The target is a DUF448 domain-containing protein from Arcobacter sp.

Target sequence: MDLVKKPVRTCINCRGKFHQNNLLRLQCINKQLDVYKGFGRSFYLCDDCVNQDINRLCKSIYRQCKNKADYEKQLKEIIEEWMTK

Starting minibinder: SRLDRMIEELSKLFDKYPEIEKNAPKVHKEVENFLPNHKDFMDTSYDVSSLTEEDILYLLEYLKEVEKNADKISPKVLEFFEEMKKIIEKYQ

The predicted pose of the binder on its target:
Amino acid sequence: MDLVKKPVRTCINCRGKFHQNNLLRLQCINKQLDVYKGFGRSFYLCDDCVNQDINRLCKSIYRQCKNKADYEKQLKEIIEEWMTK
Amino acid sequence: SRLDRMIEELSKLFDKYPEIEKNAPKVHKEVENFLPNHKDFMDTSYDVSSLTEEDILYLLEYLKEVEKNADKISPKVLEFFEEMKKIIEKYQ
Repeated sequence: MDLVKKPVRTCINCRGKFHQNNLLRLQCINKQLDVYKGFGRSFYLCDDCVNQDINRLCKSIYRQCKNKADYEKQLKEIIEEWMTK
Repeated sequence: SRLDRMIEELSKLFDKYPEIEKNAPKVHKEVENFLPNHKDFMDTSYDVSSLTEEDILYLLEYLKEVEKNADKISPKVLEFFEEMKKIIEKYQ
């Protein structure tokens, strides 16, 4: 008998709880925002939040990436790819 | 809360070892070799920002397996995992 656990994670923008596979998973490597690469600190955005104002989302990401880089372009590209999958 | 304080210490641990996050894809590949069928487990084990009590239990089991395979892990990565274990055990 197999137990399949589907982890529940928190969106950093709205603090809602969702199954991990329904969330956009992100990380920062060398001060660059990217999709999660398999190790290290990561954070999540839910489907509702990815459709919100990009400036609000960048503020949430700033706290996670801890630098002054403008992530708007990187985030827009990531969200566009996520939405078209 | 104890969980919040533990998460804060774990976040500071990543800050102390910036090379771990810098080389995150390599680190992931290094440890997955001895944990087959671990995809969902590994995704849980390294997600510090969203850890729950249940995730901590899984992480402790993972760290025991890392300890058993210490000779297969680079020294810096092993040091990082040993410090992580100390932090988690402090709050058990």

All structures and binding effects here are model predictions, and experiments might show something different.

## Step 1: S49N

The replacement S49N, in a binder loop, leaves computed binding about the same. The serine only grazes the target's F43 and Q64, so it may have little to lose. The variant's pose is too uncertain to show what asparagine does, and the starting design stays.

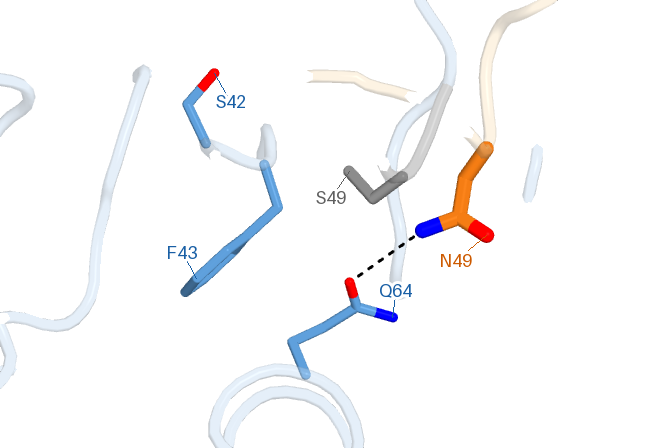
S49N near the target's S42, F43 and Q64, with the old side chain gray, the new one orange and target residues blue. In every panel, a dashed line is a polar contact in that particular model; only those that persist from model to model count as bonds in the text.

## Step 2: E21P and A24K

Together, E21P and A24K are predicted to weaken binding. The binder's E21, in helix 2, forms a salt bridge and a backbone hydrogen bond with the target's R41, while A24, in helix 3, rests against the target's F39. Proline cannot pair with arginine, and lysine may crowd the aromatic ring, but the variant has no reliable pose to confirm either idea. Neither is kept.

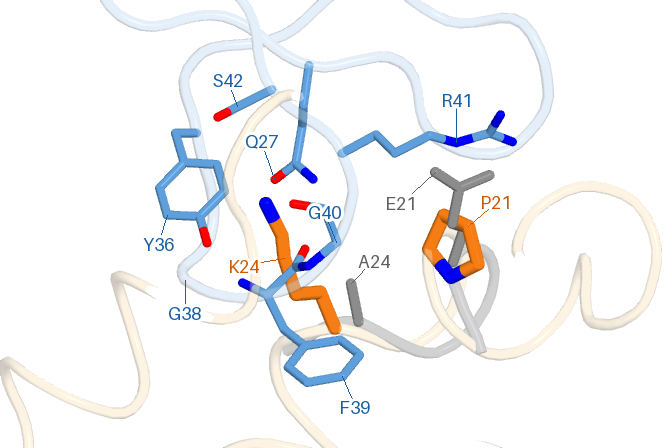
E21P and A24K overlaid on the earlier pose, near the target's F39, G40 and R41.

## Step 3: F14L and D15L

With F14L and D15L in helix 1, the design is expected to be a weaker binder. The binder's F14 lies against the target's G40 and R41, and D15 pairs with the target's R41 and K66. The leucines cannot be placed with confidence, though losing either the broad ring or the negative charge could matter. Both are dropped.

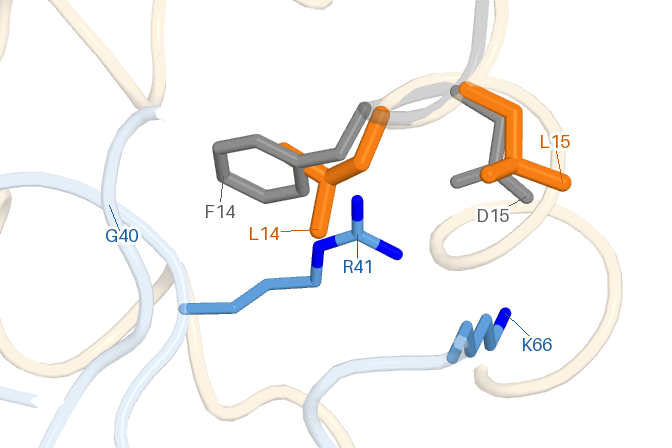
F14L and D15L overlaid on the earlier pose, beside the target's G40, R41 and K66.

## Step 4: T52I

Computed binding goes up sharply with T52I. Threonine at this loop position makes no lasting contact, whereas isoleucine nestles against the target's V8 and K17, probably because its larger, nonpolar side chain suits valine and the hydrocarbon stem of lysine.

The pose also shifts. The binder's D47 gains a salt bridge with the target's R25 and closer contact with R9, and the binder's S50 forms a backbone-to-backbone hydrogen bond with the target's T10. This becomes the best design so far.

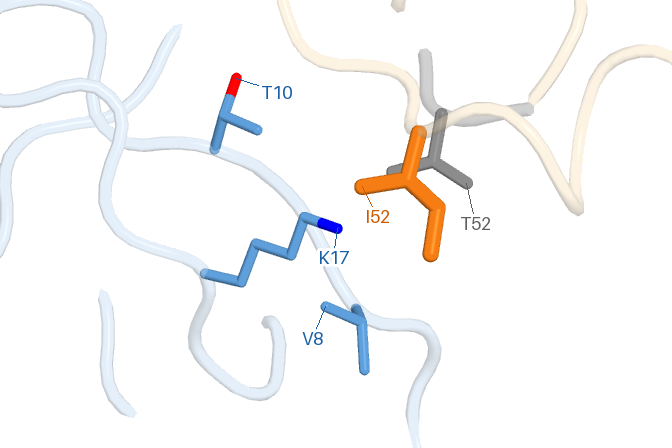
T52I with the target's V8, T10 and K17, the old binder overlaid on the new pose.

## Step 5: D55N

D55N, in helix 5, is predicted to weaken binding greatly. Asparagine has nearly the shape of aspartate but no charge, so it cannot keep the salt bridge to the target's R9. Losing that attraction may unsettle this particular design, whose pose becomes uncertain. The replacement is set aside.

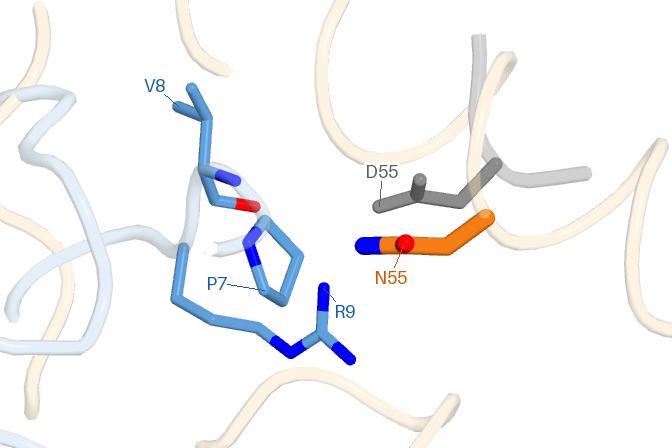
D55N overlaid on the earlier pose, near the target's P7, V8 and R9.

## Step 6: E21D and D43F

Combining E21D and D43F gives what is expected to be a much weaker binder. The binder's E21 reaches the target's R41, and D43, in helix 4, forms a salt bridge with the target's R25. The first replacement shortens an acid and the second removes one. With no dependable pose, their effects cannot be separated, and neither goes forward.

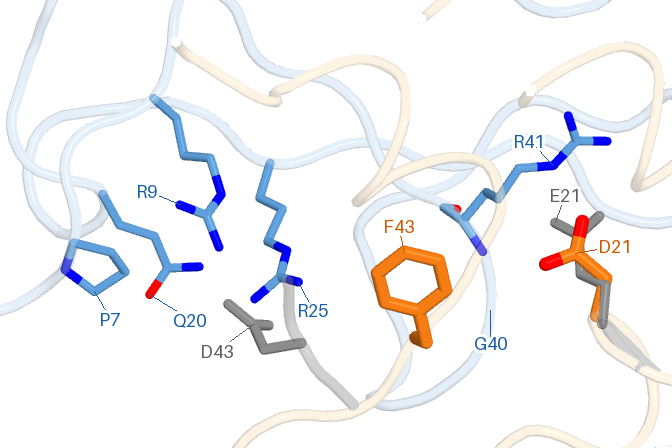
E21D and D43F overlaid on the earlier pose, with target residues including R9, R25 and R41.

## Step 7: D47T

Computed binding goes down steeply with D47T, in helix 4. The aspartate is a hub, forming salt bridges with the target's R9 and R25 and hydrogen bonds with its S42 and Y44. Threonine holds on to R9 alone, through packing and a hydrogen bond. A neutral hydroxyl seems a poor substitute for a carboxylate between arginines, so D47 stays.

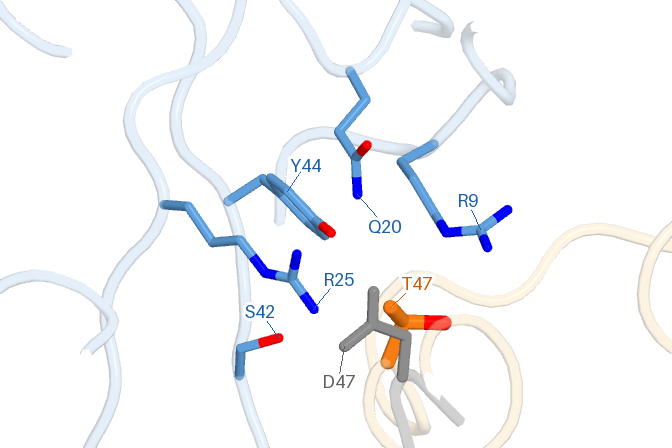
D47T among the target's R9, Q20, R25, S42 and Y44.

## Step 8: S11D and D55N

The pair S11D and D55N is predicted to strengthen binding. In helix 1, the binder's S11 hydrogen-bonds to the target's R41, while the new aspartate forms salt bridges with both R41 and K66. The binder's N55 trades the salt bridge with the target's R9 for a hydrogen bond to the backbone of V8.

D55N alone fares badly on the same background in step 5, so S11D makes the difference, plausibly by anchoring helix 1 to these positive charges. Both replacements enter the best design so far.

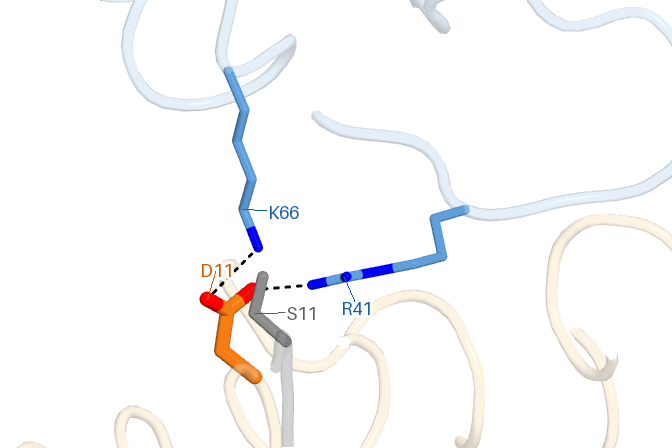
S11D beside the target's R41 and K66.

## Step 9: D15N and L51I

D15N with L51I is expected to make a far weaker binder. The binder's D15 has a salt bridge to the target's K66, which the neutral asparagine only brushes. In the binder loop, L51 leans on the target's R9, but isoleucine, which branches closer to the backbone, makes no consistent contact. Either loss could be responsible, and both replacements are discarded.

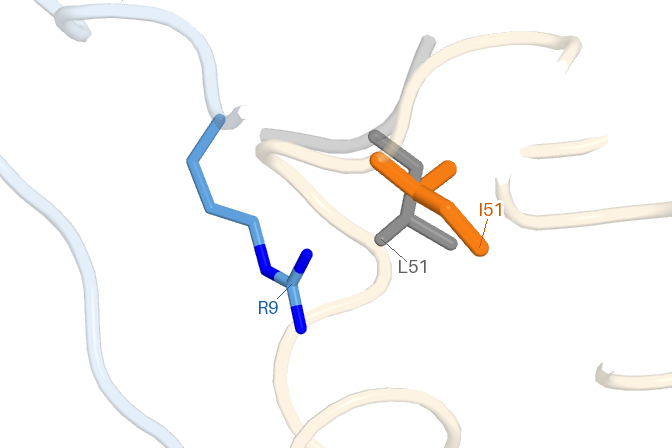
L51I near the target's R9.

## Step 10: D40S and S49N

Computed binding drops a long way with D40S and S49N. The binder's D40, in helix 4, hardly meets the target's P7, while S49 now hydrogen-bonds to the target's Q64. No trustworthy pose emerges. S49N is neutral in step 1, which casts suspicion on D40S, but the serine has since gained that bond, so the cause stays open. Neither is kept.

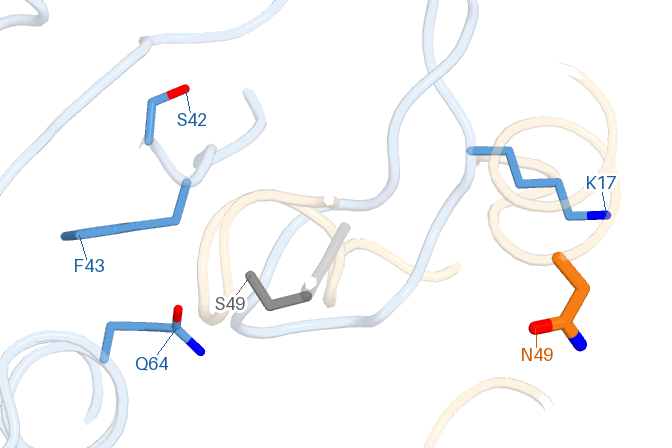
S49N overlaid on the earlier pose, near the target's K17, S42, F43 and Q64.

## Step 11: D40S and S50T

D40S and S50T together are predicted to weaken binding substantially. The binder's S40 makes no stable contact. In the loop, threonine keeps serine's contacts with the target's R9 and Y44 and touches T10, but the hydrogen bonds to T10 disappear. The binder's L51 also loses the target's R9. A displaced loop could explain the result, though it cannot be pinned on either replacement. The pair is dropped.

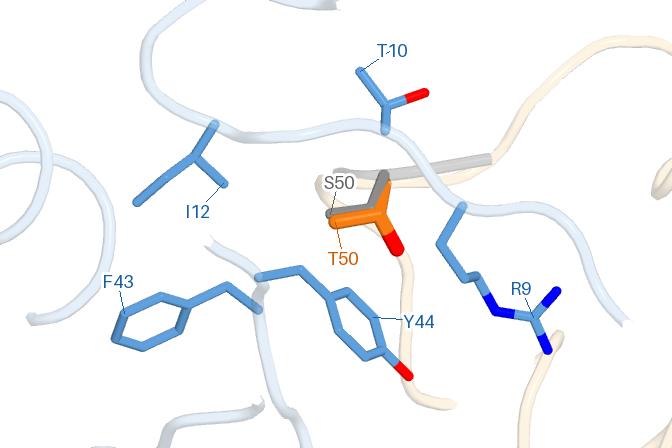
S50T with the target's R9, T10, I12, F43 and Y44.

## Step 12: I52V and N55S

The design carrying I52V and N55S is expected to be a weaker binder. Valine still meets the target's V8 and K17 and adds R9, but offers less nonpolar surface. Serine loses asparagine's hydrogen bond to the target's V8 backbone and only skims V8 and R9. The shorter side chains may grip this strand less well, so the binder keeps I52 and N55.

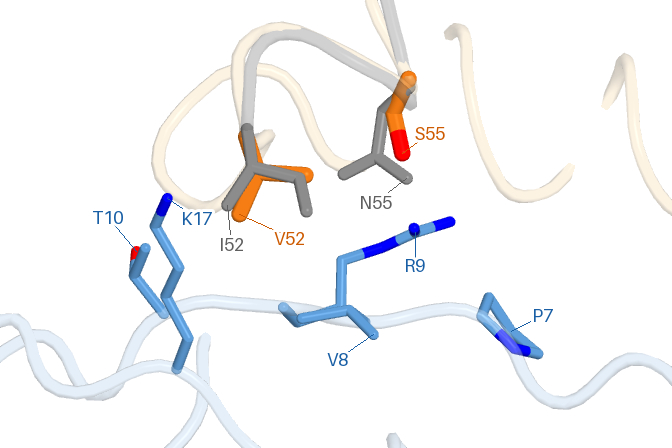
I52V and N55S beside the target's P7, V8, R9, T10 and K17.

## Step 13: D15E and D47E

Computed binding goes down heavily with D15E and D47E, although both preserve charge. The binder's E15 loses the salt bridge to the target's K66, and its E21 loses the one to R41. The binder's E47 keeps the salt bridges to the target's R9 and R25 and most of the hydrogen bonding. The visible losses point toward position 15, but a longer side chain at 47 might also be strained. Both aspartates stay.

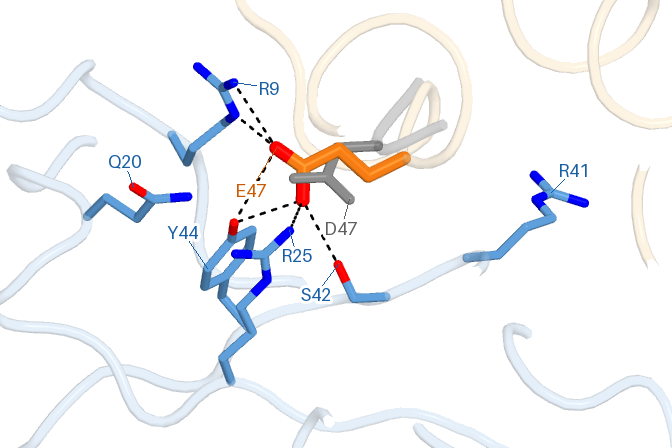
D47E among the target's R9, Q20, R25, R41, S42 and Y44.

## Step 14: S49Y

S49Y is predicted to weaken binding. Tyrosine spreads over the target's R41, F43 and Q64 but gives up serine's hydrogen bond to Q64, and the binder's D47 loses its bond to the target's S42 backbone. The added contact apparently fails to make up for the bulk or the lost bonds, so serine remains.

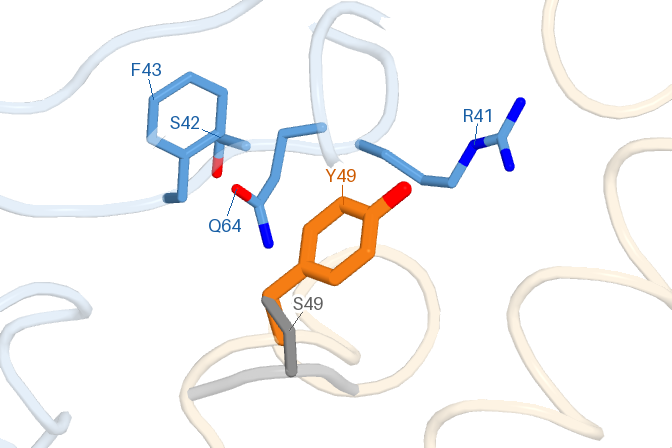
S49Y beside the target's R41, S42, F43 and Q64.

## Step 15: S45V and S50T

With S45V and S50T, computed binding goes up. Neither serine nor valine at binder position 45, in helix 4, makes steady contact with the target. The binder's T50 adds the target's F43 to its contacts with R9 and Y44, and this time its backbone stays hydrogen-bonded to the target's T10. The binder's E21 loses its salt bridge to the target's R41.

Threonine's extra methyl may improve the fit, or valine may help indirectly. Given step 11, the effect of S50T seems to depend on its partner. Both join the best design so far.

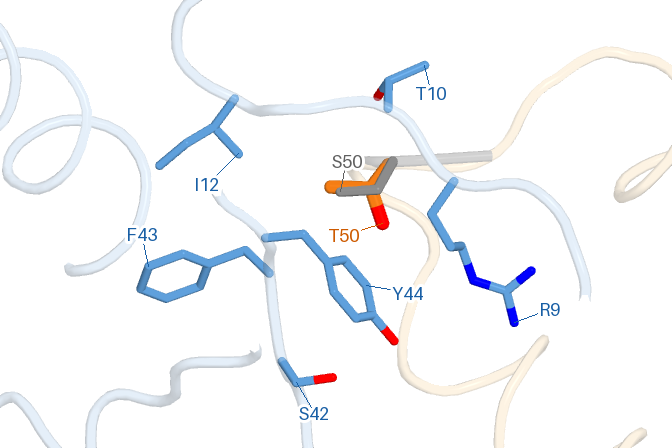
S50T with the target's R9, T10, I12, S42, F43 and Y44.

## Step 16: Y62E

Y62E, in helix 5, is predicted to leave binding essentially unchanged. Neither side chain engages the target, which may be why the added charge does so little. A new hydrogen bond between the binder's S49 and the target's R15 brings no clear gain, and the replacement is not adopted.

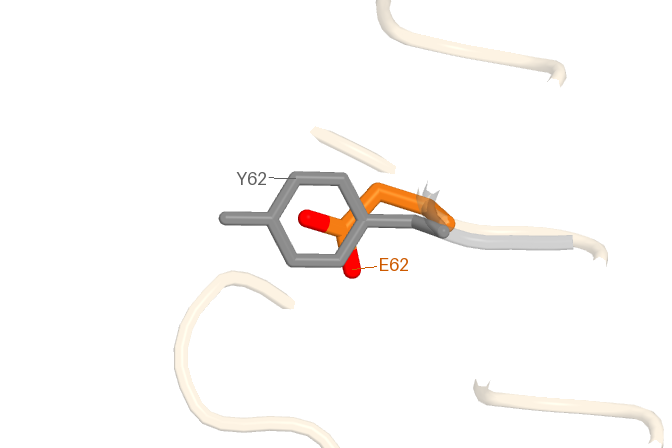
Y62E, with no target residue close enough to draw.

## The final design

The best design overall comes from step 15 and carries S11D, S45V, S50T, T52I and D55N. It is expected to be a much stronger binder than the start, and its interface is modelled with confidence.

Final sequence: SRLDRMIEELDKLFDKYPEIEKNAPKVHKEVENFLPNHKDFMDTVYDVSTLIEENILYLLEYLKEVEKNADKISPKVLEFFEEMKKIIEKYQ

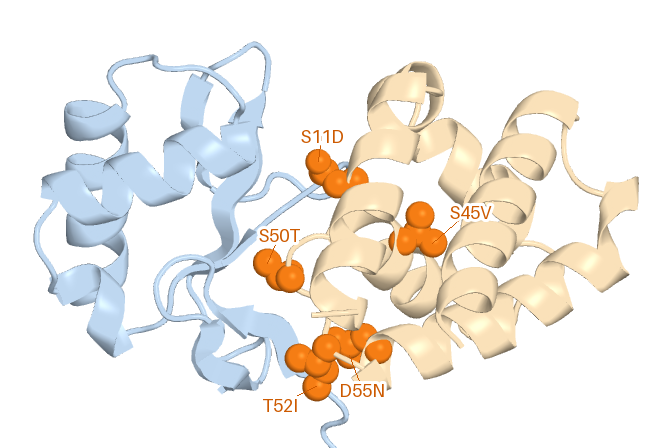
The final complex, with the target pale blue, the binder pale orange and the side chains that differ from the start as orange spheres.

## What this target wants

The predictions favor acids facing the target's positive charges. The binder's D47 is the clearest case, linking the target's R9, R25, S42 and Y44. The binder's D43 also pairs with the target's R25, D11 with R41 and K66, and D15 with K66.

They also favor a close fit along the target's strands. At binder position 52, that means a nonpolar isoleucine against the target's V8 and K17. Nearby, the binder's T50 bonds through its backbone to the target's T10, L51 rests on R9, and a small, polar S49 reaches Q64. Elsewhere, the binder's A24, P25 and H28 cover the target's F39, while its F14, E21 and Y46 lie against R41.

The predictions argue against threonine at binder position 47, a bulky ring at 49, and neutralizing D55 without the accompanying S11D. Every variant that alters the binder's D15, E21 or D40 also has weaker computed binding, though each carries a second replacement, and the contacts do not explain why D40 would matter. Preserving charge or adding contact is not enough by itself, and a replacement's predicted effect can reverse with the changes that accompany it.